Interviewer: The target is the ribonucleotide reductase large subunit C-terminal domain-containing protein from Bacteria candidate phyla.

Target sequence: MIIEDNLESIFETLKKAAIALRDEDRISIDFSKLRPRGDIISSVQKPAQGAVAFYEIFNQALSGLIGGGTKEKNITVILKVNHPDILEFLSYKSNFTTKIEVNAEFMRAMENDQMYDLIDPRTGLTVNKLSARNVYNLISDKIAGSEESGIIYSQESLPFNGSATQPQAKEIIPPPIMAMVSQ

Starting minibinder: MKYKVSDNIEYTLKQEGDNEYVAKVYVKKKGKKKIYKMYINIKDPEELEYVAYLFIRMIKEKL

Backbone model:
């Protein structure tokens, strides 16, 4: 489920998530389109609370609906690495599964020990820059030891055009990683 | 099947669907086991190799 940047979508998504959990479904909730903390809400001329404020609301509401066992792991929360609230998102503690979506810019910046841009999802403008390797280390610490937490990478420029054959589930043997890693 | 990166680090890269892959890095340290996952949607095989390599490398260098 992807939350749109308005109150109606936020609470409709919460409603749908609660119903899905009652039916014992696994759910994903993507906060990446929400306006960042500090954006001015034009109707009231006040700063927005940010994406993590709504994540906290979802955590409180949905945790109350989950029955026994390791129930909170059925909820996955998602944020794009370039969202301006990324550091607050990574620092917020919950028992939910966490996935961070990265892109080619972040991966190149990480490889080259460079800064990457934080992009306001509403305006498309750069609002800050962060060290890619520092953020990667925070992501790695967040996802370590969780069975389902992780990083999402999607190639945006060339979506698959539809294949007549479904690939078989099999292991891919990549090039010799040891030779590449030692350089 | 797991492939070795170093004495403490192994990985798998598995195709789960059309252009969909999961990379897992298994780390053993002082009797503890950690698993790091990357969920990859990529059409270009060369980009897949690059992204998987960086994921594994960055975990190794962090340790």
């Amino acid at each position: 489920m992807i939350i749109e940047d308005n109150l109606e979508s936020i609470f409709e998504t919460l409603k749908k998530a609660a119903i899905a959990l009652r039916d014992e479904d696994r759910i994903s909730i993507d906060f990446s389109k929400l306006r960042p903390r500090g954006d001015i809400i034009s109707s009231v001329q006040k700063p927005a609370q940010g994406a993590v404020a709504f994540y906290e609301i979802f955590n409180q509401a949905l945790s109350g609906l989950i029955g026994g066992g390791t129930k909170e792991k059925n909820i996955t929360v998602i944020l794009k690495v370039n969202h301006p609230d990324i550091l607050e998102f990574l620092s917020y503690k919950s028992n939910f599964t966490t996935k961070i979506e990265v892109n080619a810019e972040f991966m190149r910046a990480m490889e080259n020990d460079q800064m990457y841009d934080l992009i306001d999802p509403r305006t498309g403008l750069t609002v800050n820059k962060l060290s890619a390797r520092n953020v990667y280390n925070l992501i790695s610490d967040k996802i370590a030891g969780s069975e389902e937490s992780g990083i999402i990478y999607s190639q945006e420029s060339l979506p698959f055009n539809g294949s007549a054959t479904q690939p078989q589930a099999k292991e891919i043997i990549p090039p010799p990683i040891m030779a590449m890693v030692s350089q | 099947m797991k492939y070795k990166v170093s004495d403490n680090i192994e990985y798998t890269l598995k195709q789960e669907g059309d252009n969909e892959y999961v990379a897992k890095v298994y780390v053993k340290k002082k009797g503890k086991k950690k698993i790091y996952k990357m969920y990859i949607n990529i059409k270009d095989p060369e980009e897949l190799e690059y992204v998987a390599y960086l994921f594994i490398r960055m975990i190794k260098e962090k340790l």

Designer: Every structure and outcome here is computed, not measured.

Interviewer: Take Y53→F/L54→M/M58→I. In the binder's helix, Y53 touches target I177 and M180, L54 touches M107 and E111, and M58 touches M110 and Y136. Better or worse than the start?

Designer: Predicted binding drops sharply. M54 and I58 keep those partners, but F53 has no steady contact, the binder shifts, and its Y50 loses a hydrogen bond to target E111. Even conservative swaps may disturb this helix's fit.

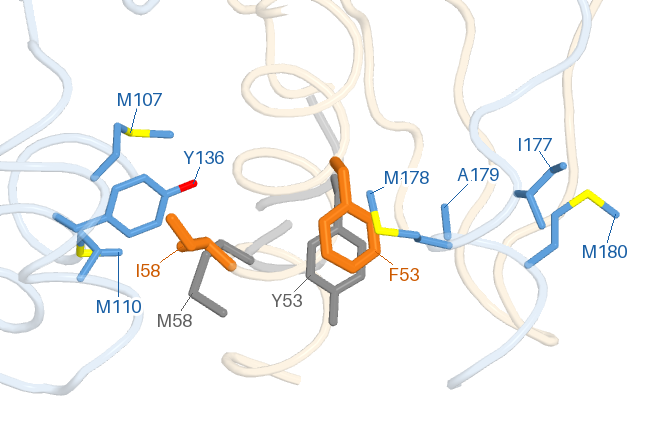
Y53→F/M58→I near target M107, Y136, I177 and M180, with old side chains gray, new ones orange and target residues blue. These views use one predicted model apiece and draw its polar contacts as dashes; the discussion ignores those that don't recur across predictions.

Interviewer: G17→W/D18→M/N19→L changes a strand end and loop with no steady target contact. Does it bind less well?

Designer: No, just as well in the prediction. W17 only grazes target Q168, so the added hydrophobic bulk probably has little to bury against.

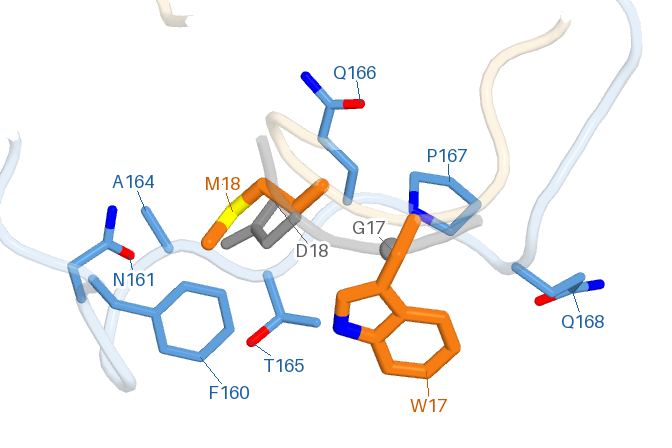
G17→W/D18→M near target F160, P167 and Q168.

Interviewer: Binder M1 brushes target E171, and D18 has no steady partner. Claim: M1→F/D18→N is a better binder. Agree?

Designer: Disagree; it's predicted to bind worse. F1 meets target E171 and I173, and N18 meets F160, while binder K62 leaves target N137. The contacts don't clearly explain the drop.

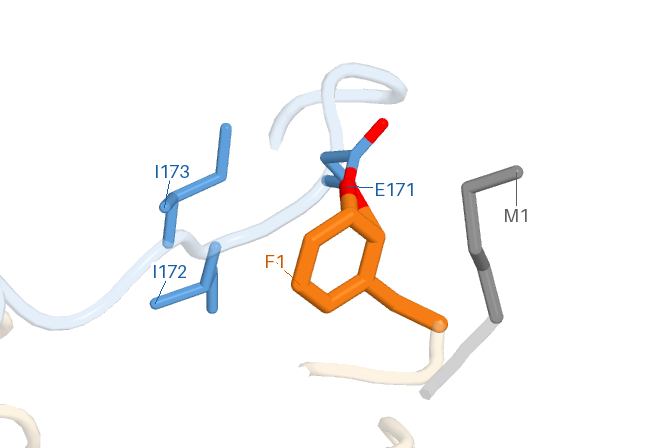
M1→F beside target E171, I172 and I173.

Interviewer: Binder K37 and Y39 sit in a strand paired with target I151 and Y153. They hydrogen-bond to the target backbone at E147 and E148 respectively, and Y39 lies against K99, G150 and I152. N19 is free. Does N19→G/K37→R/Y39→W help or harm?

Designer: Neither, as modelled. R37 keeps lysine's contacts. The pose shifts and W39 loses the E148 bond, but it still covers target K99 and keeps the pairing. Another aromatic seems acceptable there.

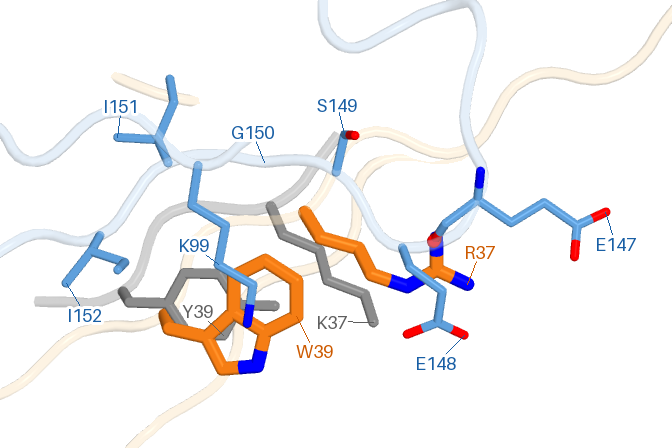
K37→R/Y39→W with target K99, E147, S149 and G150.

Interviewer: Binder Q15 skims target A169 and K170, and helix residue V51 rests on Y153. What does Q15→A/V51→M do to affinity?

Designer: It leaves predicted affinity alone. A15 stays peripheral, and M51 reaches target M107 as well as Y153. There seems to be room for a longer hydrophobic side chain, but no evident reward.

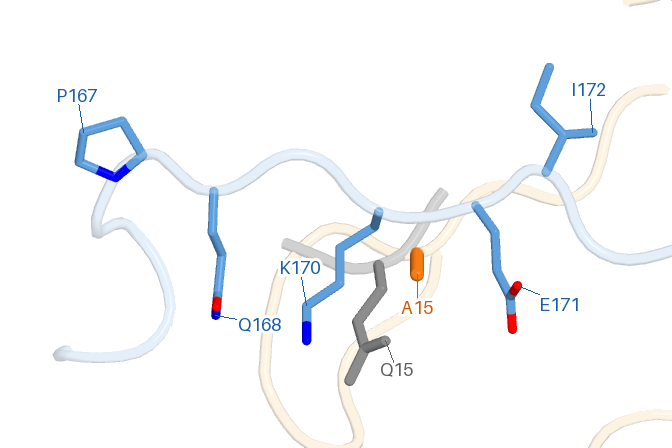
Q15→A near target K170, E171 and I172.

Interviewer: In the pairing strand, I35 grazes target I143, G145 and S146; Y36 covers S140, I143 and A144; and M38 nestles against M107, I151 and Y153. Would I35→N/Y36→R/M38→N bind better or worse?

Designer: Far worse by prediction, with no reliable placement on the target. Polar side chains probably suit this largely hydrophobic surface poorly, though I can't single out one swap.

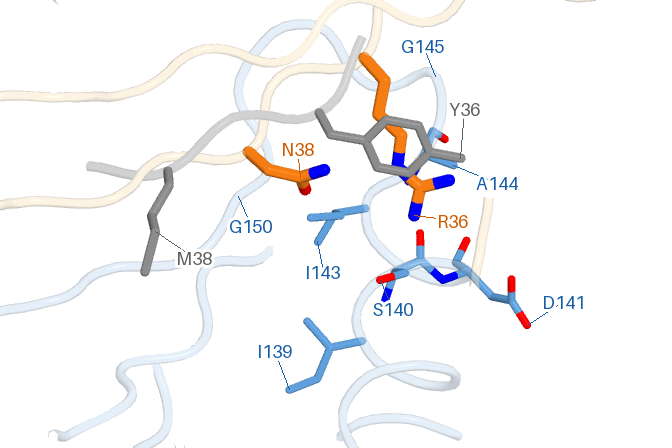
Y36→R/M38→N laid onto the earlier design's pose, near target S140, I143 and A144.

Interviewer: Binder Y39 lies on target K99, Y50 hydrogen-bonds to E111, and E49 has no steady partner. Does Y39→R/E49→V/Y50→I bind less well?

Designer: Yes, much less well in the model, which finds no convincing pose. Two interface aromatics disappear together, and arginine would bring positive charge near target K99. Either could matter.

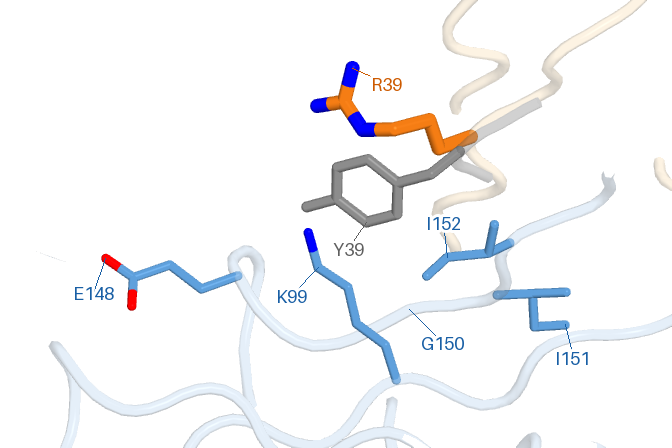
Y39→R near target K99, E148 and I152.

Interviewer: Binder K34 just reaches target A144, while K37 touches E147 and bonds to its backbone. Claim: K34→D/K37→R is a better binder.

Designer: Agreed, it's predicted to bind better, and it becomes the best design so far. R37 hydrogen-bonds to the target backbone at S146 and E147 and lies along E147 and E148; D34 stays marginal. Arginine plausibly suits this acidic loop, but it brought no gain alongside N19→G/Y39→W, so D34 may contribute.

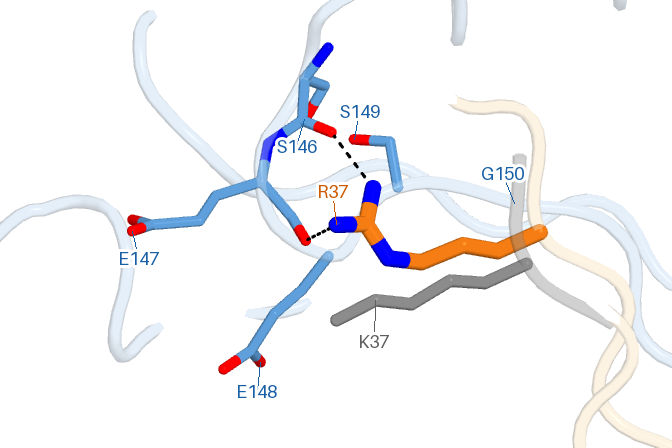
K37→R against target S146, E147 and E148.

Interviewer: On that new background, binder Y11 touches target P175, and D18 remains free. Does Y11→N/D18→A help or harm?

Designer: Neither, really, in the prediction. N11 touches target P174 instead, suggesting this strand position doesn't need a ring.

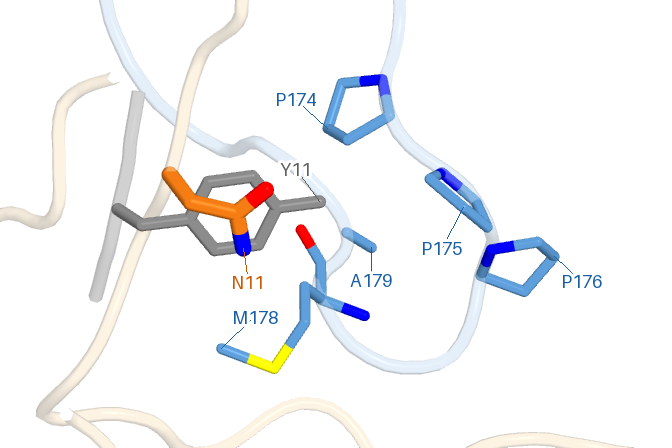
Y11→N near target P174, P175 and P176.

Interviewer: Binder L13, in the same strand, rests on target I173, and loop residue D44 brushes Q155. What does L13→M/D44→A do to affinity?

Designer: It reduces predicted affinity. A44 still brushes Q155, but M13 makes no steady contact. Branched leucine may hold the target's isoleucine better than flexible methionine, though the swaps aren't separated.

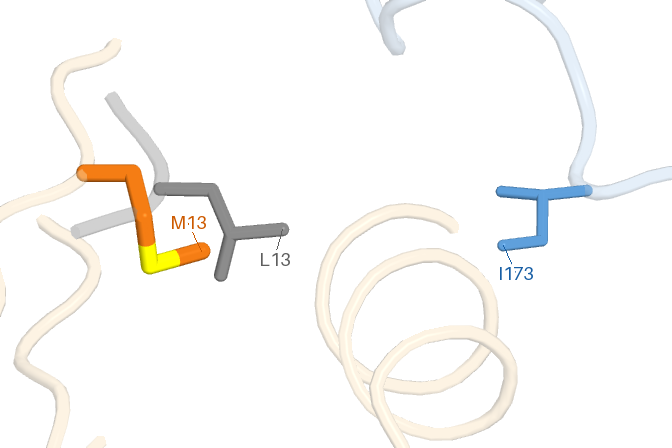
L13→M near target I173.

Interviewer: Consider Y11→L/Y36→F, with Y11 on target P175 and Y36 on S140, I143 and A144. Better or worse than the best design so far?

Designer: Computed binding falls steeply. The pose shifts, L11 loses contact, and F36 only skims S140 and A144. Since position 11 tolerated asparagine, I suspect the swap at 36, although no hydrogen bond was predicted for its missing hydroxyl.

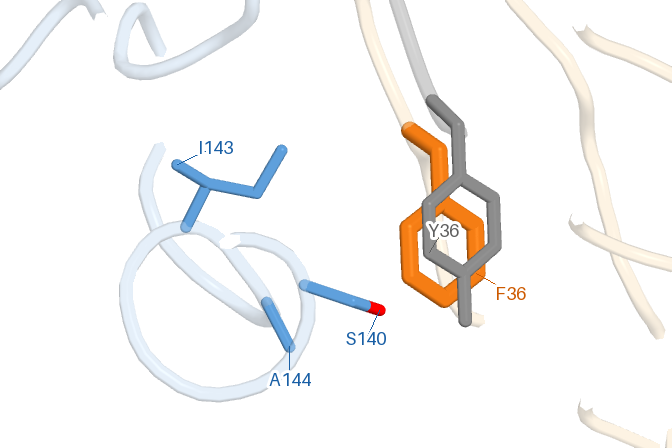
Y36→F beside target S140, I143 and A144.

Interviewer: Binder D34 grazes target A144 and G145, M38 sits against M107, I151 and Y153, and helix residue I59 touches Y136. Does D34→E/M38→E/I59→E bind less well?

Designer: Yes, the prediction is far worse, with no trustworthy pose. Burying negative charge against hydrophobic surfaces at 38 and 59 is the likely cost.

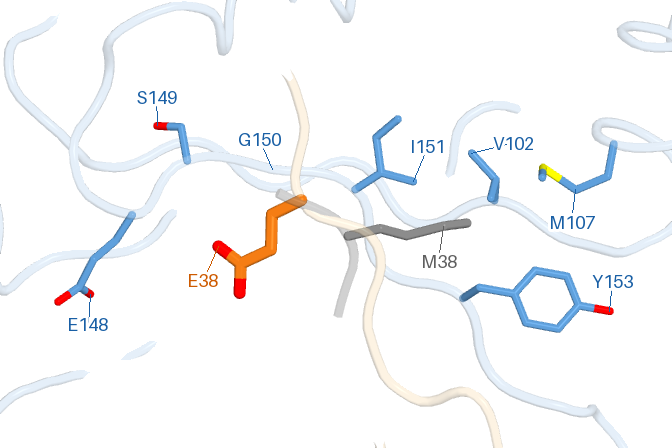
M38→E laid onto the earlier design's pose, near target M107, I151 and Y153.

Interviewer: Binder loop residue I42 touches target Y153. In the helix, Y50 hydrogen-bonds to target E111, and R57 forms a salt bridge with it while sitting near positive R133. Claim: I42→T/Y50→W/R57→K is a better binder.

Designer: Agreed, predicted binding improves, and this is now the best design so far. W50 keeps an E111 hydrogen bond and spreads over target A104, M107, R108 and I172. T42 only brushes Q155, and K57 loses both the salt bridge and the repulsion. The pose shifts, and binder I35 gains a backbone bond to target G145. The larger ring is a plausible cause, but it isn't isolated.

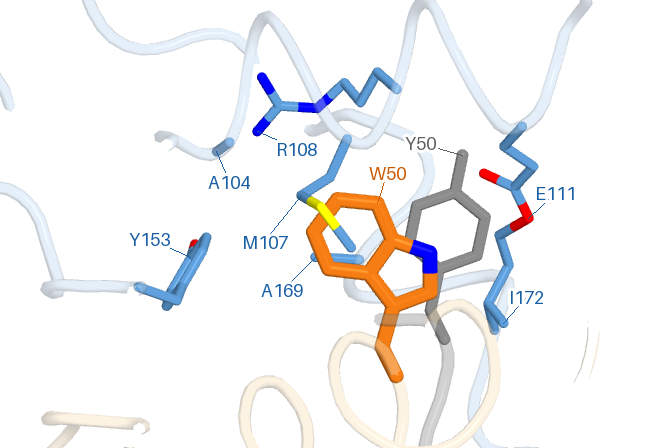
Y50→W with target A104, M107, R108, E111 and I172.

Interviewer: From there, binder R37 holds the target's S146–E148 loop, L54 touches M107 and E111, and S6 is free. Does S6→T/R37→K/L54→F help or harm?

Designer: It harms predicted binding greatly. T6 stays free, K37 loses S146 and E148, and F54 loses M107. The loop grip may be looser, or the rigid ring may fit poorly where leucine sat.

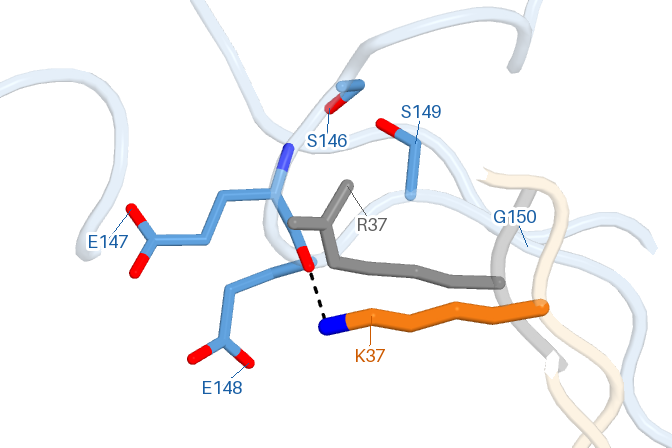
R37→K beside target S146, E147 and E148.

Interviewer: Binder Y39 touches target K99 and I152 and bonds to E148's backbone. I40 skims Y153, and V5 is free. What does V5→F/Y39→A/I40→T do to affinity?

Designer: It cuts predicted affinity sharply. A39 keeps only the backbone pairing, and F5 stays free. T40 gains a hydrogen bond to target Y153, but the binder shifts and its R37 loses its bonds to the loop. Pairing alone seems insufficient without a large side chain at 39.

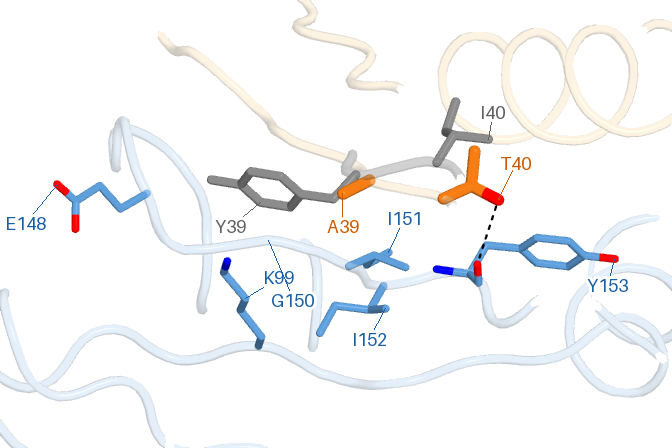
Y39→A/I40→T near target K99, I152 and Y153.

Interviewer: With R37 bonded to the target loop and I59 on target Y136, would R37→I/I59→V bind better or worse?

Designer: Neither, it's predicted to be about the same. V59 scarcely reaches Y136. I37 loses the loop hydrogen bonds but still lies on target E147 and E148 and pairs with I151. Covering that loop may matter more than charge.

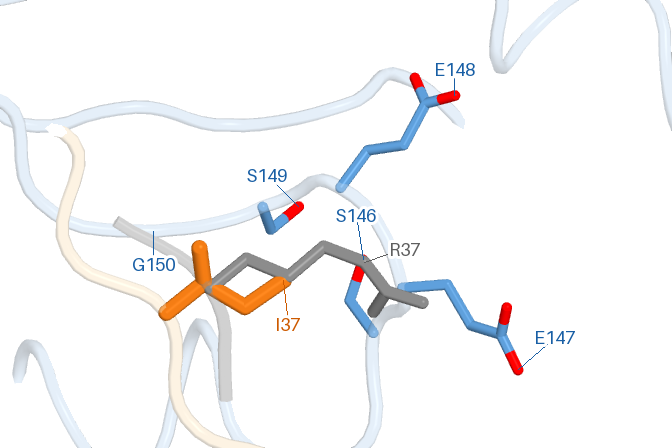
R37→I against target E147 and E148.

Interviewer: Binder I35 bonds to target G145 backbone to backbone, and P45, starting the helix, has no steady contact. Does I35→V/P45→K bind less well?

Designer: No, equally well as computed, despite a shifted pose. K45 stays free and V35 keeps the bond, which presumably needs no particular side chain.

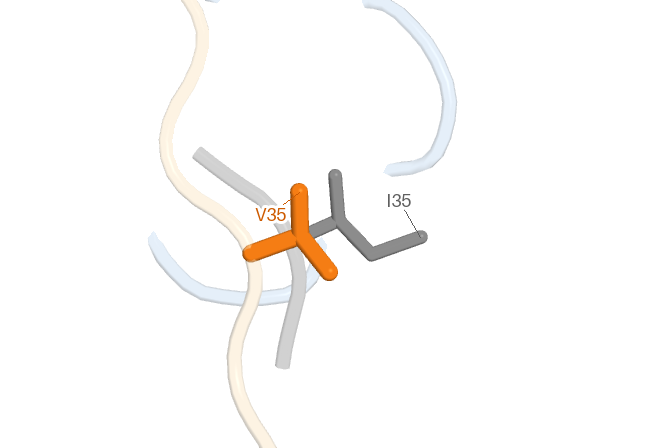
I35→V, with no target residue close enough to be drawn.

Interviewer: Binder R37 grips the target's S146–E148 loop, and M38 contacts M107, I151 and Y153. Claim: R37→A/M38→Q is a better binder.

Designer: Disagree; it's predicted to be far worse. Both new residues make only glancing contact, the pose shifts, and binder Y39 loses its pairing with target Y153. Losing bulk at 37 and hydrophobicity at 38 probably unseats the strand.

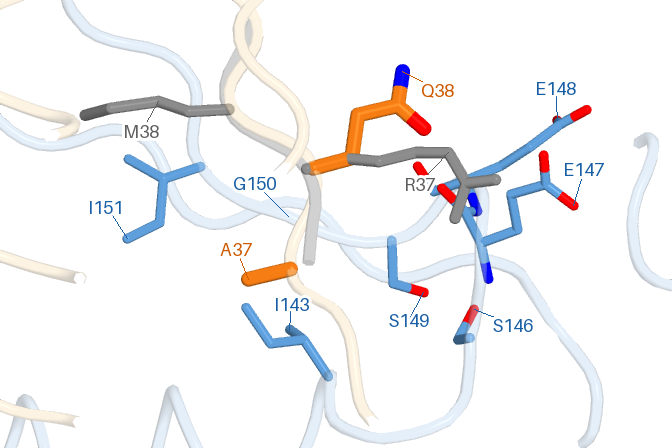
R37→A/M38→Q near target I143, S149 and I151.

Interviewer: Which design is best overall?

Designer: The one carrying K34→D/K37→R and I42→T/Y50→W/R57→K. It's predicted to bind far better than the start, with a confidently modelled interface.

Final sequence: MKYKVSDNIEYTLKQEGDNEYVAKVYVKKKGKKDIYRMYINTKDPEELEWVAYLFIKMIKEKL

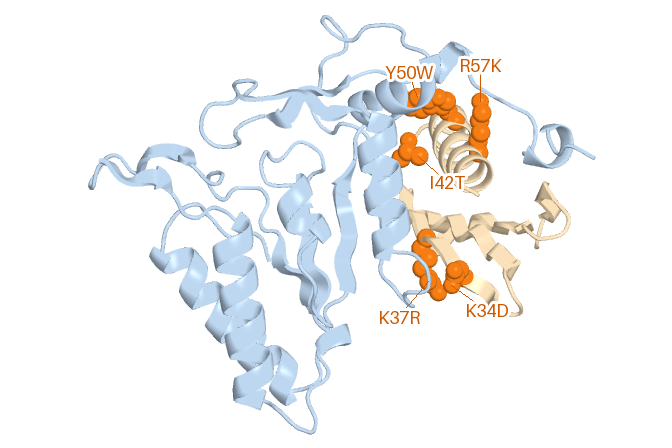
The final complex, with the target pale blue, the binder pale orange and side chains that differ from the start as orange spheres.

Interviewer: What does this target want from a binder?

Designer: The predictions favor a strand whose backbone pairs with target G145, I151, Y153 and Q155. Along that binder strand, they favor tyrosine at 36, hydrophobic methionine at 38 and a large aromatic at 39. Position 37 does well covering target E147 and E148, with arginine or isoleucine.

On the binder's helix, they favor tryptophan at 50 against target M107 and E111, and keeping Y53, L54, F55 and M58 on the surface formed by target M107, M110, Y136, I151, I177 and M180. Binder K62 adds a salt bridge to target D141.

The swaps mostly come in groups, so individual preferences are inferences. Still, the predictions argue against polar side chains at binder position 38, alanine at 37 or 39, and assuming that tyrosine-to-phenylalanine swaps are harmless. Extra hydrophobic bulk at the binder's periphery brings no predicted gain.